# Mutating a nanobody against a MerR-family regulator

The target was a MerR-family transcriptional regulator from Pseudomonadota, or possibly one domain of it.

Target sequence: MKLLDISVFSELSGVSPSILRYYEEIGLIHSVARKELRLQFDTQVTTQHALISLGKMAGFSLEKIKGMLAKDGTPQ

Starting nanobody, numbered sequentially along the chain: QVQLAETGGGLVQPGGARTLSCAASESITSFRAMGWYRQAPGKPRELVAEISDTGITYYGDSLKGRFTISRDNAANTVNLQMNNLAPEDTALYYCNAVRIIRGEITIYWGQGTQVTVSS

Computed backbone of the complex, before any changes:
């Protein structure tokens, strides 16, 4: 499994690391490991971020987007 | 609204050092994070460093080991210590701050301070 460090994910997504950490805290995205307190993600997180961006463009709140993603029913 | 003011820019020789400071019009303890970004001519803006309200720091991939971000609550500033500067560090450096209240994310930006590395 390839790991994507939060700082690399931040550069790829254009979203600050602290916002990404907030997304993880509220369950909008899911980390798979930690390296010295730094969140590590599966590379599929870029798809999750694309869905978040699409939902925001559609006018949905972060809470609504979280509910929509959670309907897949798969815990991380 | 929230105002961010960068200071410390200017001309510096290769191998030199410089400290940038970002002062906020409100207490910096009210922000989830503050950070520094930079933009060189013809390039996209990139993360330099960020420090969270709990002291966790992040650095851009190309800057490891040369730059240090710190928070000074007494001075109400976030500072960027830059060491061993090279011409590729020439850029407009921006301070930003992130506020998160009840799921509402707001990002504030300063006007930027120019750092120019040349002999």
């Amino acid at each position: 499994m390839k790991l994507l460090d939060i700082s690399v994910f931040s550069e790829l997504s254009g979203v600050s690391p602290s916002i990404l950490r907030y997304y993880e805290e509220i369950g909008l995205i899911h980390s798979v490991a930690r390296k010295e307190l730094r969140l590590q993600f599966d590379t599929q997180v870029t798809t999750q971020h694309a869905l978040i961006s699409l939902g925001k463009m559609a006018g949905f709140s972060l809470e609504k987007i979280k509910g929509m993603l959670a309907k897949d029913g798969t815990p991380q | 609204q929230v105002q961010l003011a960068e200071t410390g820019g200017g001309l510096v020789q290769p191998g030199g050092a410089r400290t940038l400071s970002c002062a906020a019009s409100e207490s910096i303890t009210s922000f989830r994070a503050m950070g520094w970004y930079r933009q060189a001519p013809g390039k996209p803006r990139e993360l330099v460093a960020e420090i969270s309200d709990t002291g966790i720091t992040y650095y851009g991939d190309s800057l490891k080991g040369r730059f240090t971000i710190s928070r000074d609550n007494a001075a109400n500033t976030v500072n960027l210590q830059m060491n061993n500067l090279a011409p590729e560090d020439t850029a407009l450096y921006y301070c930003n701050a992130v506020r998160i209240i009840r799921g509402e994310i707001t990002i504030y930006w300063g006007q930027g301070t120019q750092v120019t590395v040349s002999s």

All structures and binding outcomes described here were computed predictions, not measurements.

## Trial 1

The first mutations to the binder were R32V in CDR1 and Y58H in CDR2. R32 lay against target Y22 and formed a salt bridge with target E25, while Y58 rested on target I6 and P17.

Bearing both substitutions, the binder was predicted to bind less strongly, so the starting design remained the template for further mutations. H58 kept both partners, but V32 only grazed target S18, making the lost R32 contacts the likelier cause.

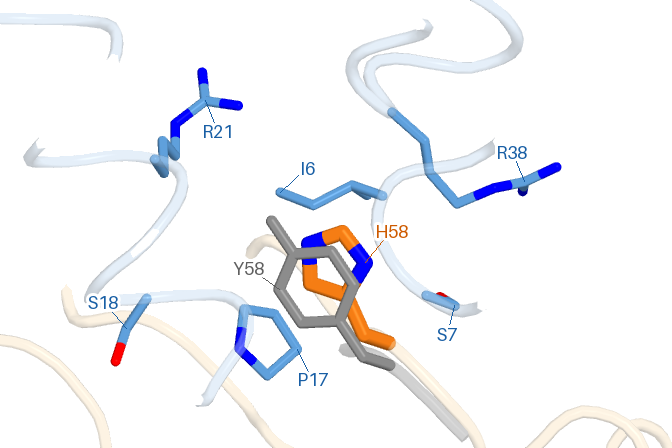
Y58H is shown near target I6 and P17, with the old side chain gray, the new one orange and target residues blue. Only one of the repeated predictions is pictured each time, with dashes for its possible hydrogen bonds; the discussion ignores those that don't recur across predictions.

## Trial 2

R32Q was combined with E50D, T57F and Y58F in CDR2. R32 and Y58 had the partners just described, and T57 brushed target R38. E50 lay against target P17 and hydrogen-bonded to target S16 and S18, including the S18 backbone.

What these mutations did to predicted binding was weaken it greatly. The variant could not be placed reliably on the target, so no contacts explained the loss, although the shorter D50 may have failed to reach the serines.

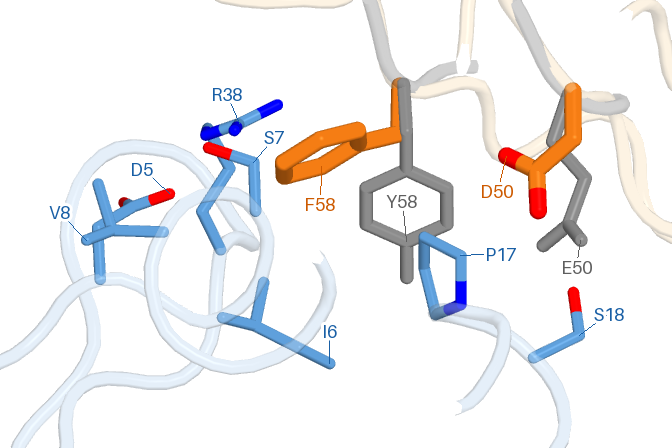
Y58F and E50D are overlaid on the template's pose near target I6, P17 and S18.

## Trial 3

A33R in CDR1 and S52R in CDR2 replaced two small residues that lightly touched target S18.

The modelled hold on the target became far looser. No dependable arrangement emerged, perhaps because two long, positive side chains were hard to accommodate near target R21.

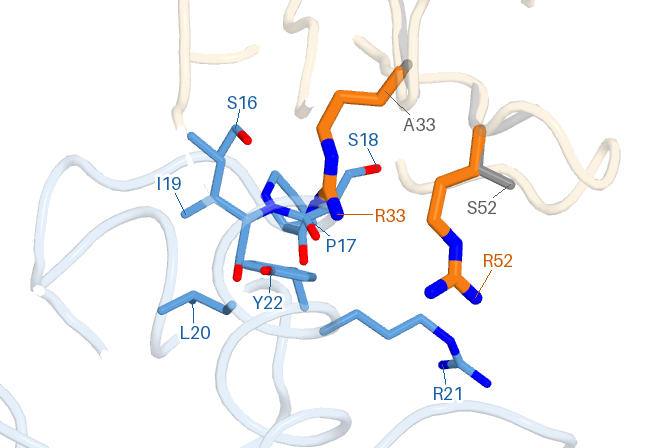
A33R and S52R are overlaid on the template's pose near target S18 and R21.

## Trial 4

T54S removed a methyl group from a CDR2 residue with no lasting target contact.

After this mutation, predicted affinity was about level with that of the template, which was retained. S54 also stayed clear of the target, probably explaining why the methyl group mattered little.

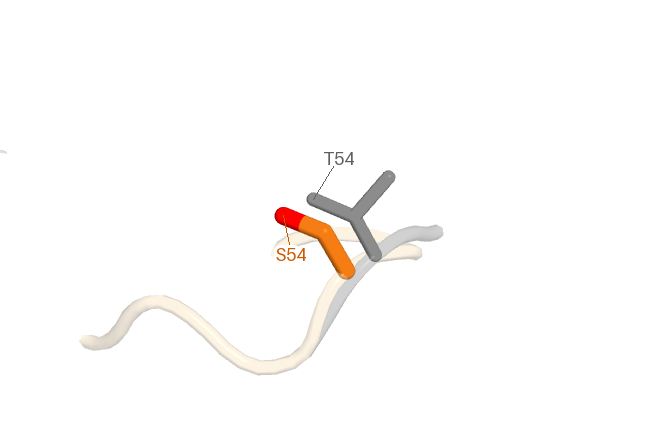
T54S is shown with no target residue close enough to draw.

## Trial 5

E50Q put an amide in place of the CDR2 carboxylate that hydrogen-bonded to target S16 and S18.

Bearing this substitution alone, the binder was predicted to bind far less strongly, and its placement became uncertain. Glutamine is about the size of glutamate, but it is neutral and exchanges an acceptor oxygen for a donor group. The serine hydroxyls and nearby backbone therefore seemed to need a charged acceptor.

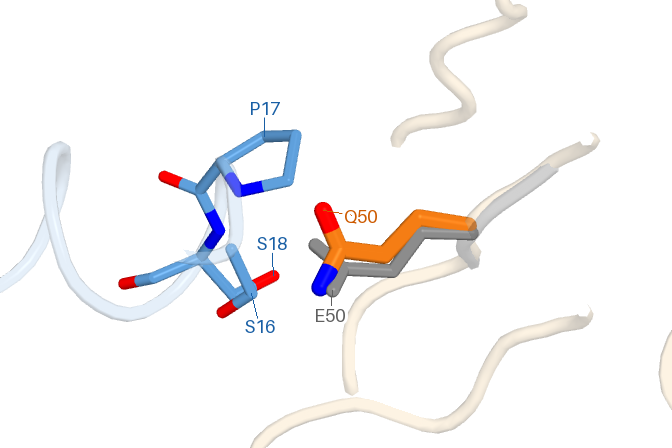
E50Q is overlaid on the template's pose beside target S16, P17 and S18.

## Trial 6

S52R and Y58F in CDR2 accompanied I100L and G103Y in CDR3. S52 had grazed target S18, Y58 covered target I6 and P17, I100 leaned on target Y22, and G103 brushed target Y22 and L62.

The effect on computed binding was to weaken it. The modelled complex was too uncertain to assign the loss to any one mutation.

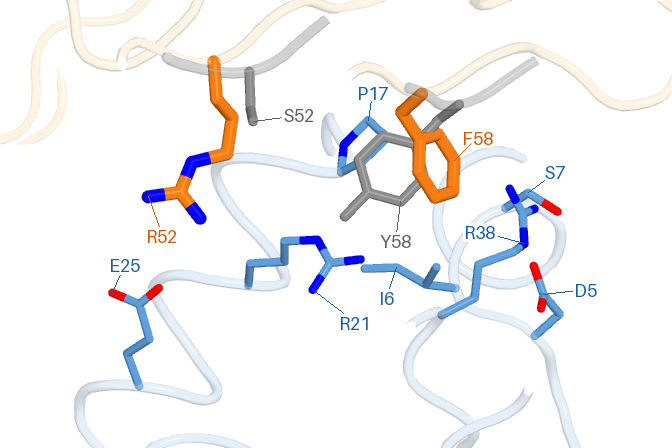
Y58F and S52R are shown with target I6, P17 and R21.

## Trial 7

I105W enlarged a CDR3 residue that sat against I19 and Y22 on a target helix.

The predicted hold became tighter, and this variant became the template. W105 lay against target I19 and Y23 and hydrogen-bonded to the latter. Its neighbour E104 gained a salt bridge with target K56, contact with target S61 and a hydrogen bond to the backbone of target L62. The indole, offering a broad nonpolar face and an NH donor, probably both suited this patch and helped position the loop.

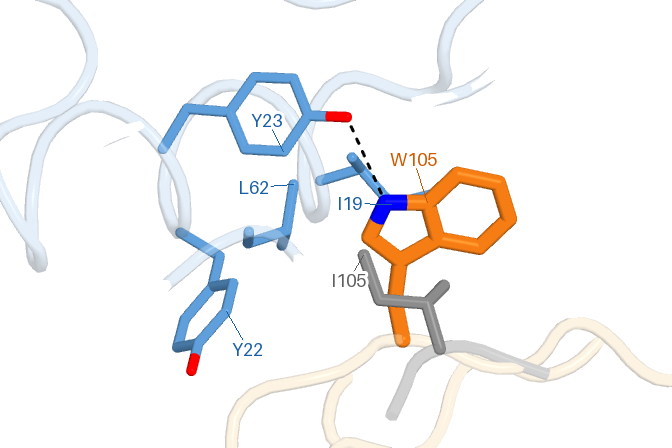
I105W is shown among target I19, Y22, Y23 and L62.

## Trial 8

A33L, I56W, G103M and W105L spanned all three CDRs. A33 and I56 had skimmed target S18 and R21, respectively. The G103 backbone hydrogen-bonded to target Y22, and W105 engaged target I19 and Y23.

After these mutations, the binder showed a large loss in predicted affinity and had no trustworthy placement. Leucine could not supply the indole's hydrogen bond, but added bulk at the other three sites may also have contributed.

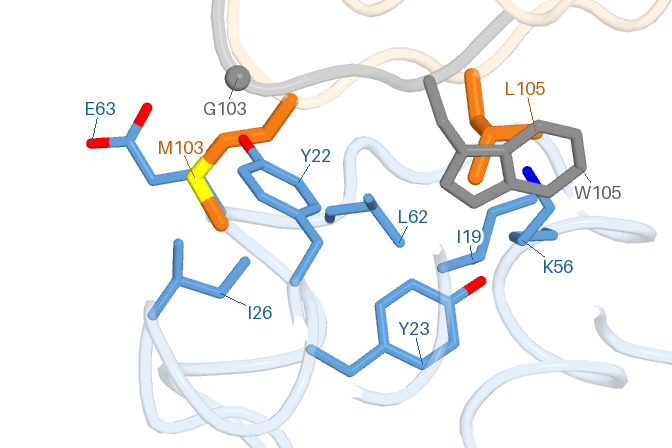
G103M and W105L are shown near target I19, Y22 and Y23.

## Trial 9

E50S shortened the CDR2 residue that contacted target P17 and hydrogen-bonded to target S18. I100L reshaped the CDR3 side chain resting on target Y22.

Bearing this pair, the binder was expected to bind much less strongly. Its contacts could not be established, but losing the carboxylate was a plausible cause, as in trial 5.

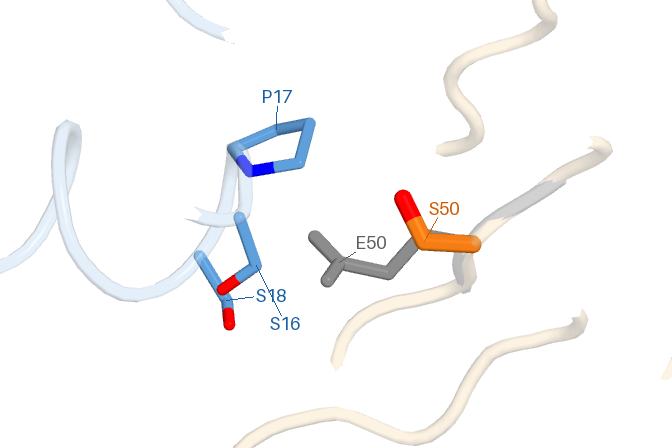
E50S is overlaid on the template's pose beside target S16, P17 and S18.

## Trial 10

I56E placed an acid where CDR2 brushed target R21, and W105I removed the CDR3 indole that met target I19 and Y23.

What the pair did to modelled binding was weaken it. E56 formed a salt bridge with target R21, and I105 touched target I19, Y22 and L62. However, the hydrogen bonds to target Y22 and Y23 disappeared, as did the contacts of binder E104 with target K56 and S61. The new salt bridge apparently could not replace the network around the tryptophan.

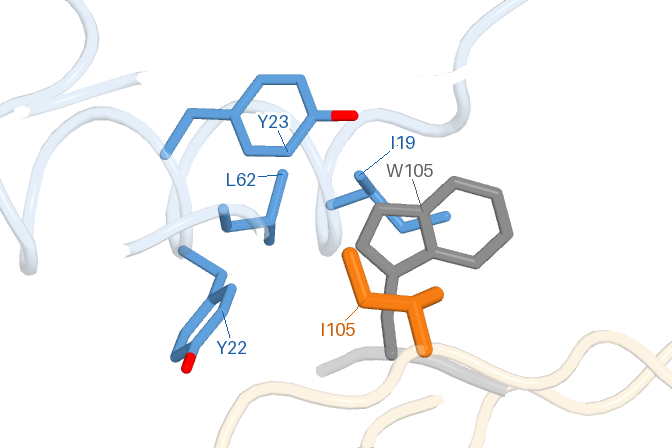
W105I is shown among target I19, Y22, Y23 and L62.

## Trial 11

A33L in CDR1 and Y59K in CDR2 came with G103F and I107L in CDR3. A33 and Y59 had glancing contacts with target S18 and S7, respectively. G103 bonded through its backbone to target Y22, and I107 lay against target I19.

The computed hold became much looser, with no reliable binding geometry. Enlarging A33 and G103 may have crowded the interface, although neither mutation was tested alone.

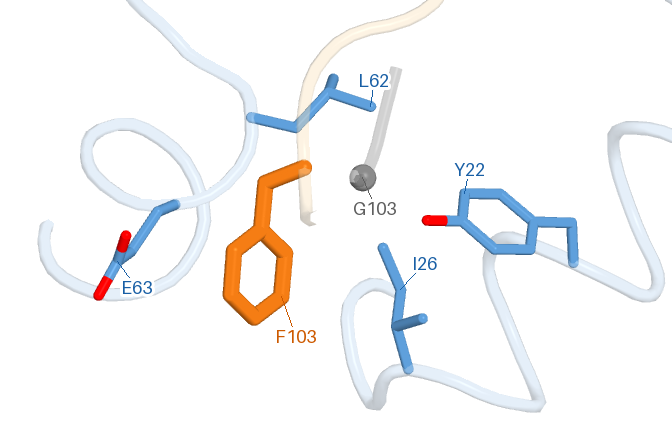
G103F is shown near target Y22, I26, L62 and E63.

## Trial 12

I56L and T57D altered adjacent CDR2 residues. I56 had only grazed target R21, and T57 had no persistent partner in this template.

After both mutations, predicted affinity was roughly unchanged, and neither was carried forward. L56 settled against target L37, while D57 found no steady partner, so the one new nonpolar contact seemed to offer little net benefit.

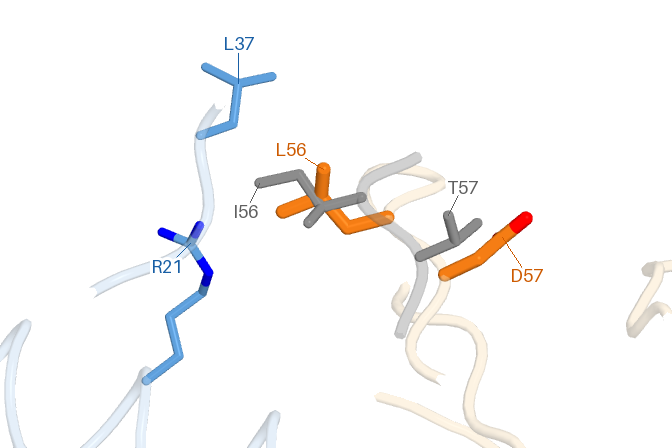
I56L and T57D are shown with target R21 and L37.

## Trial 13

E50L in CDR2 was combined with V98S, I100V and G103P in CDR3. E50 had engaged target P17 and S18, V98 touched target I19, and both I100 and G103 contacted target Y22.

Bearing these substitutions, the binder was predicted to bind far less strongly and could not be positioned with confidence. Losing the carboxylate may have been enough, though reduced nonpolar surface and a proline-constrained loop could have added to the cost.

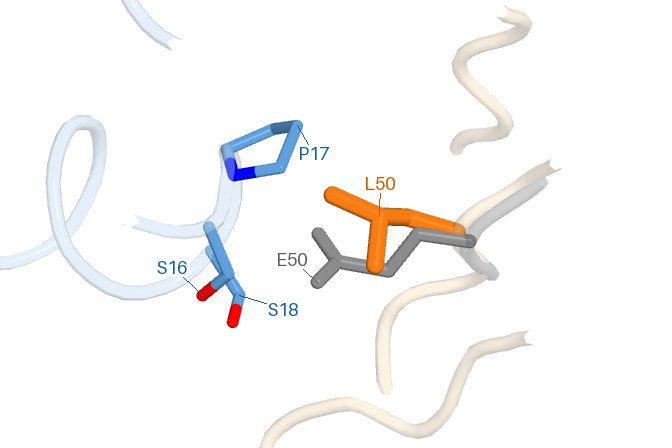
E50L is overlaid on the template's pose beside target S16, P17 and S18.

## Trial 14

R32K, S52D, I56L and V98I were spread over the three CDRs. R32 had contacted target Y22 and E25, S52 lacked a steady partner, I56 skimmed target R21, and V98 rested on target I19.

Their effect on predicted binding was to strengthen it, and all four entered the template. K32 kept the arginine's contacts, although it lay near the like charge of target R21. D52 formed a salt bridge with that same R21, L56 met target L37, and I98 stayed on target I19. The binder's T57 backbone gained a hydrogen bond to target R38, while E50 lost some contact with target S18 but remained hydrogen-bonded to it. Charge pairing by D52 was a plausible contributor, but was not isolated.

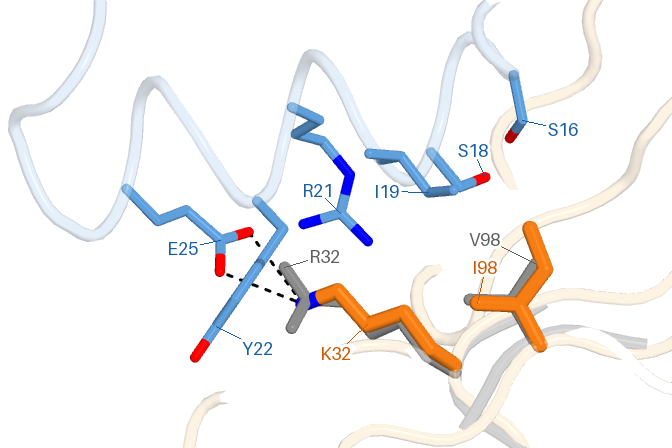
R32K and V98I are shown with target I19, R21, Y22 and E25.

## Trial 15

E50H, D53M and Y58F in CDR2 accompanied W105F in CDR3. E50 had bonded to target S16 and S18, and D53 formed a salt bridge with target R21. Y58 covered target I6, P17 and R38, while W105 engaged target I19 and Y23.

The modelled hold became far looser, leaving the new contacts unresolved. Two acids, a hydroxyl and the indole donor were lost together, and trial 5 suggested that replacing E50 could have sufficed.

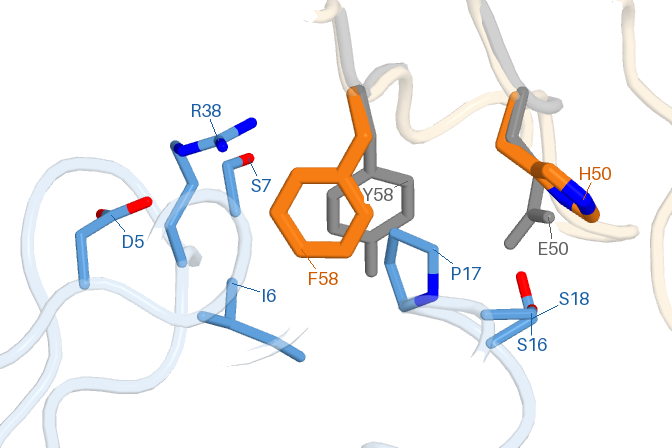
Y58F and E50H are overlaid on the template's pose near target I6, P17, S18 and R38.

## Trial 16

A33G trimmed the CDR1 residue that brushed target S18. T57D added a charge in CDR2, where the backbone now hydrogen-bonded to R38 on a target strand.

After these mutations, the binder showed a gain in predicted affinity and became the template. D57 kept the backbone bond and added a salt bridge with target R38. G33 still only grazed target S18, and E50 lost its bond to target S16. T57D had found no partner in trial 12, so the intervening mutations may have brought it within reach, though a contribution from A33G could not be excluded.

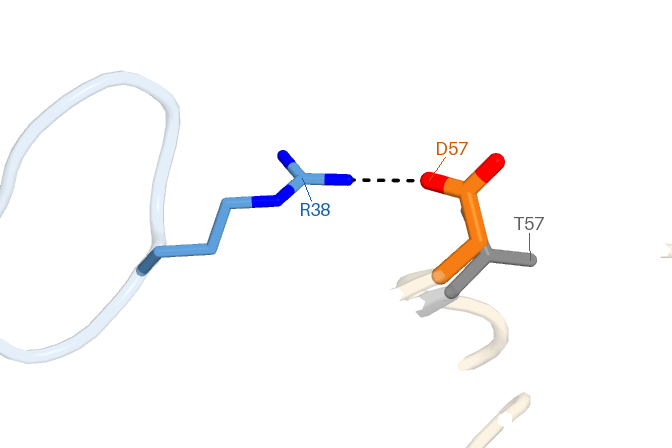
T57D is shown beside target R38.

## Trial 17

I51A and L56S shrank two nonpolar CDR2 residues. I51 had marginal contact with target S18, and L56 rested against target L37.

Bearing these substitutions, the binder was predicted to bind less strongly, and the template was kept. A51 had no steady target contact, and S56 scarcely reached target L37. D57 lost its salt bridge with target R38, although E50 regained its bond to target S16. The larger side chains may have helped hold CDR2 in place.

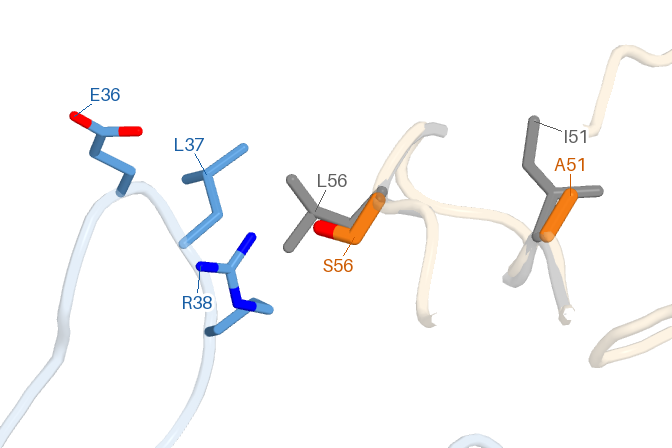
L56S and I51A are shown near target E36, L37 and R38.

## The final design

The best design came from trial 16 and carried R32K, A33G, S52D, I56L, T57D, V98I and I105W. It was predicted to bind far better than the starting nanobody, through a confidently modelled interface.

Final sequence: QVQLAETGGGLVQPGGARTLSCAASESITSFKGMGWYRQAPGKPRELVAEIDDTGLDYYGDSLKGRFTISRDNAANTVNLQMNNLAPEDTALYYCNAIRIIRGEWTIYWGQGTQVTVSS

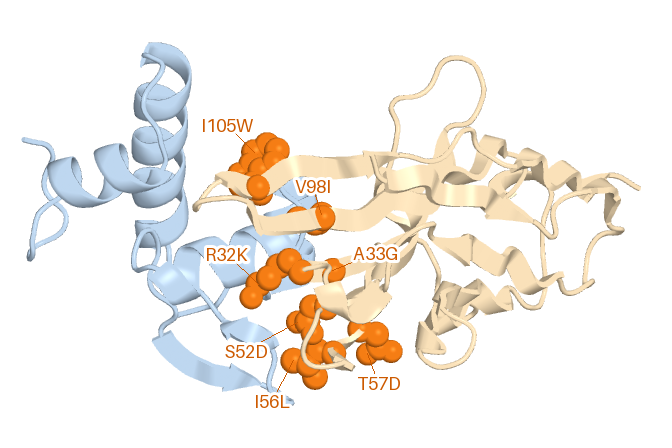
The final complex is shown with the target pale blue, the binder pale orange and side chains that differ from the start as orange spheres.

## What this target wants from a binder

The predictions most clearly favored glutamate at binder position 50, hydrogen-bonding to target S18, and tryptophan at 105, against target I19 and Y23. Each preference was supported by a single mutation. Around these residues, binder I98, I100 and I107 covered target I19 and Y22, while Y58 and framework L47 met target P17, and L56 met target L37.

The favored designs also complemented the target's charges, pairing binder D52, D57, E104 and K32 with target R21, R38, K56 and E25, respectively. None of these pairings was tested alone, and an added salt bridge did not guarantee a gain.

The predictions argued against replacing E50, even with glutamine, or giving up W105. Every variant with a bulky residue at binder position 33, 52 or 103, or without Y58 or a positive charge at 32, also fared worse, although those mutations always came with others.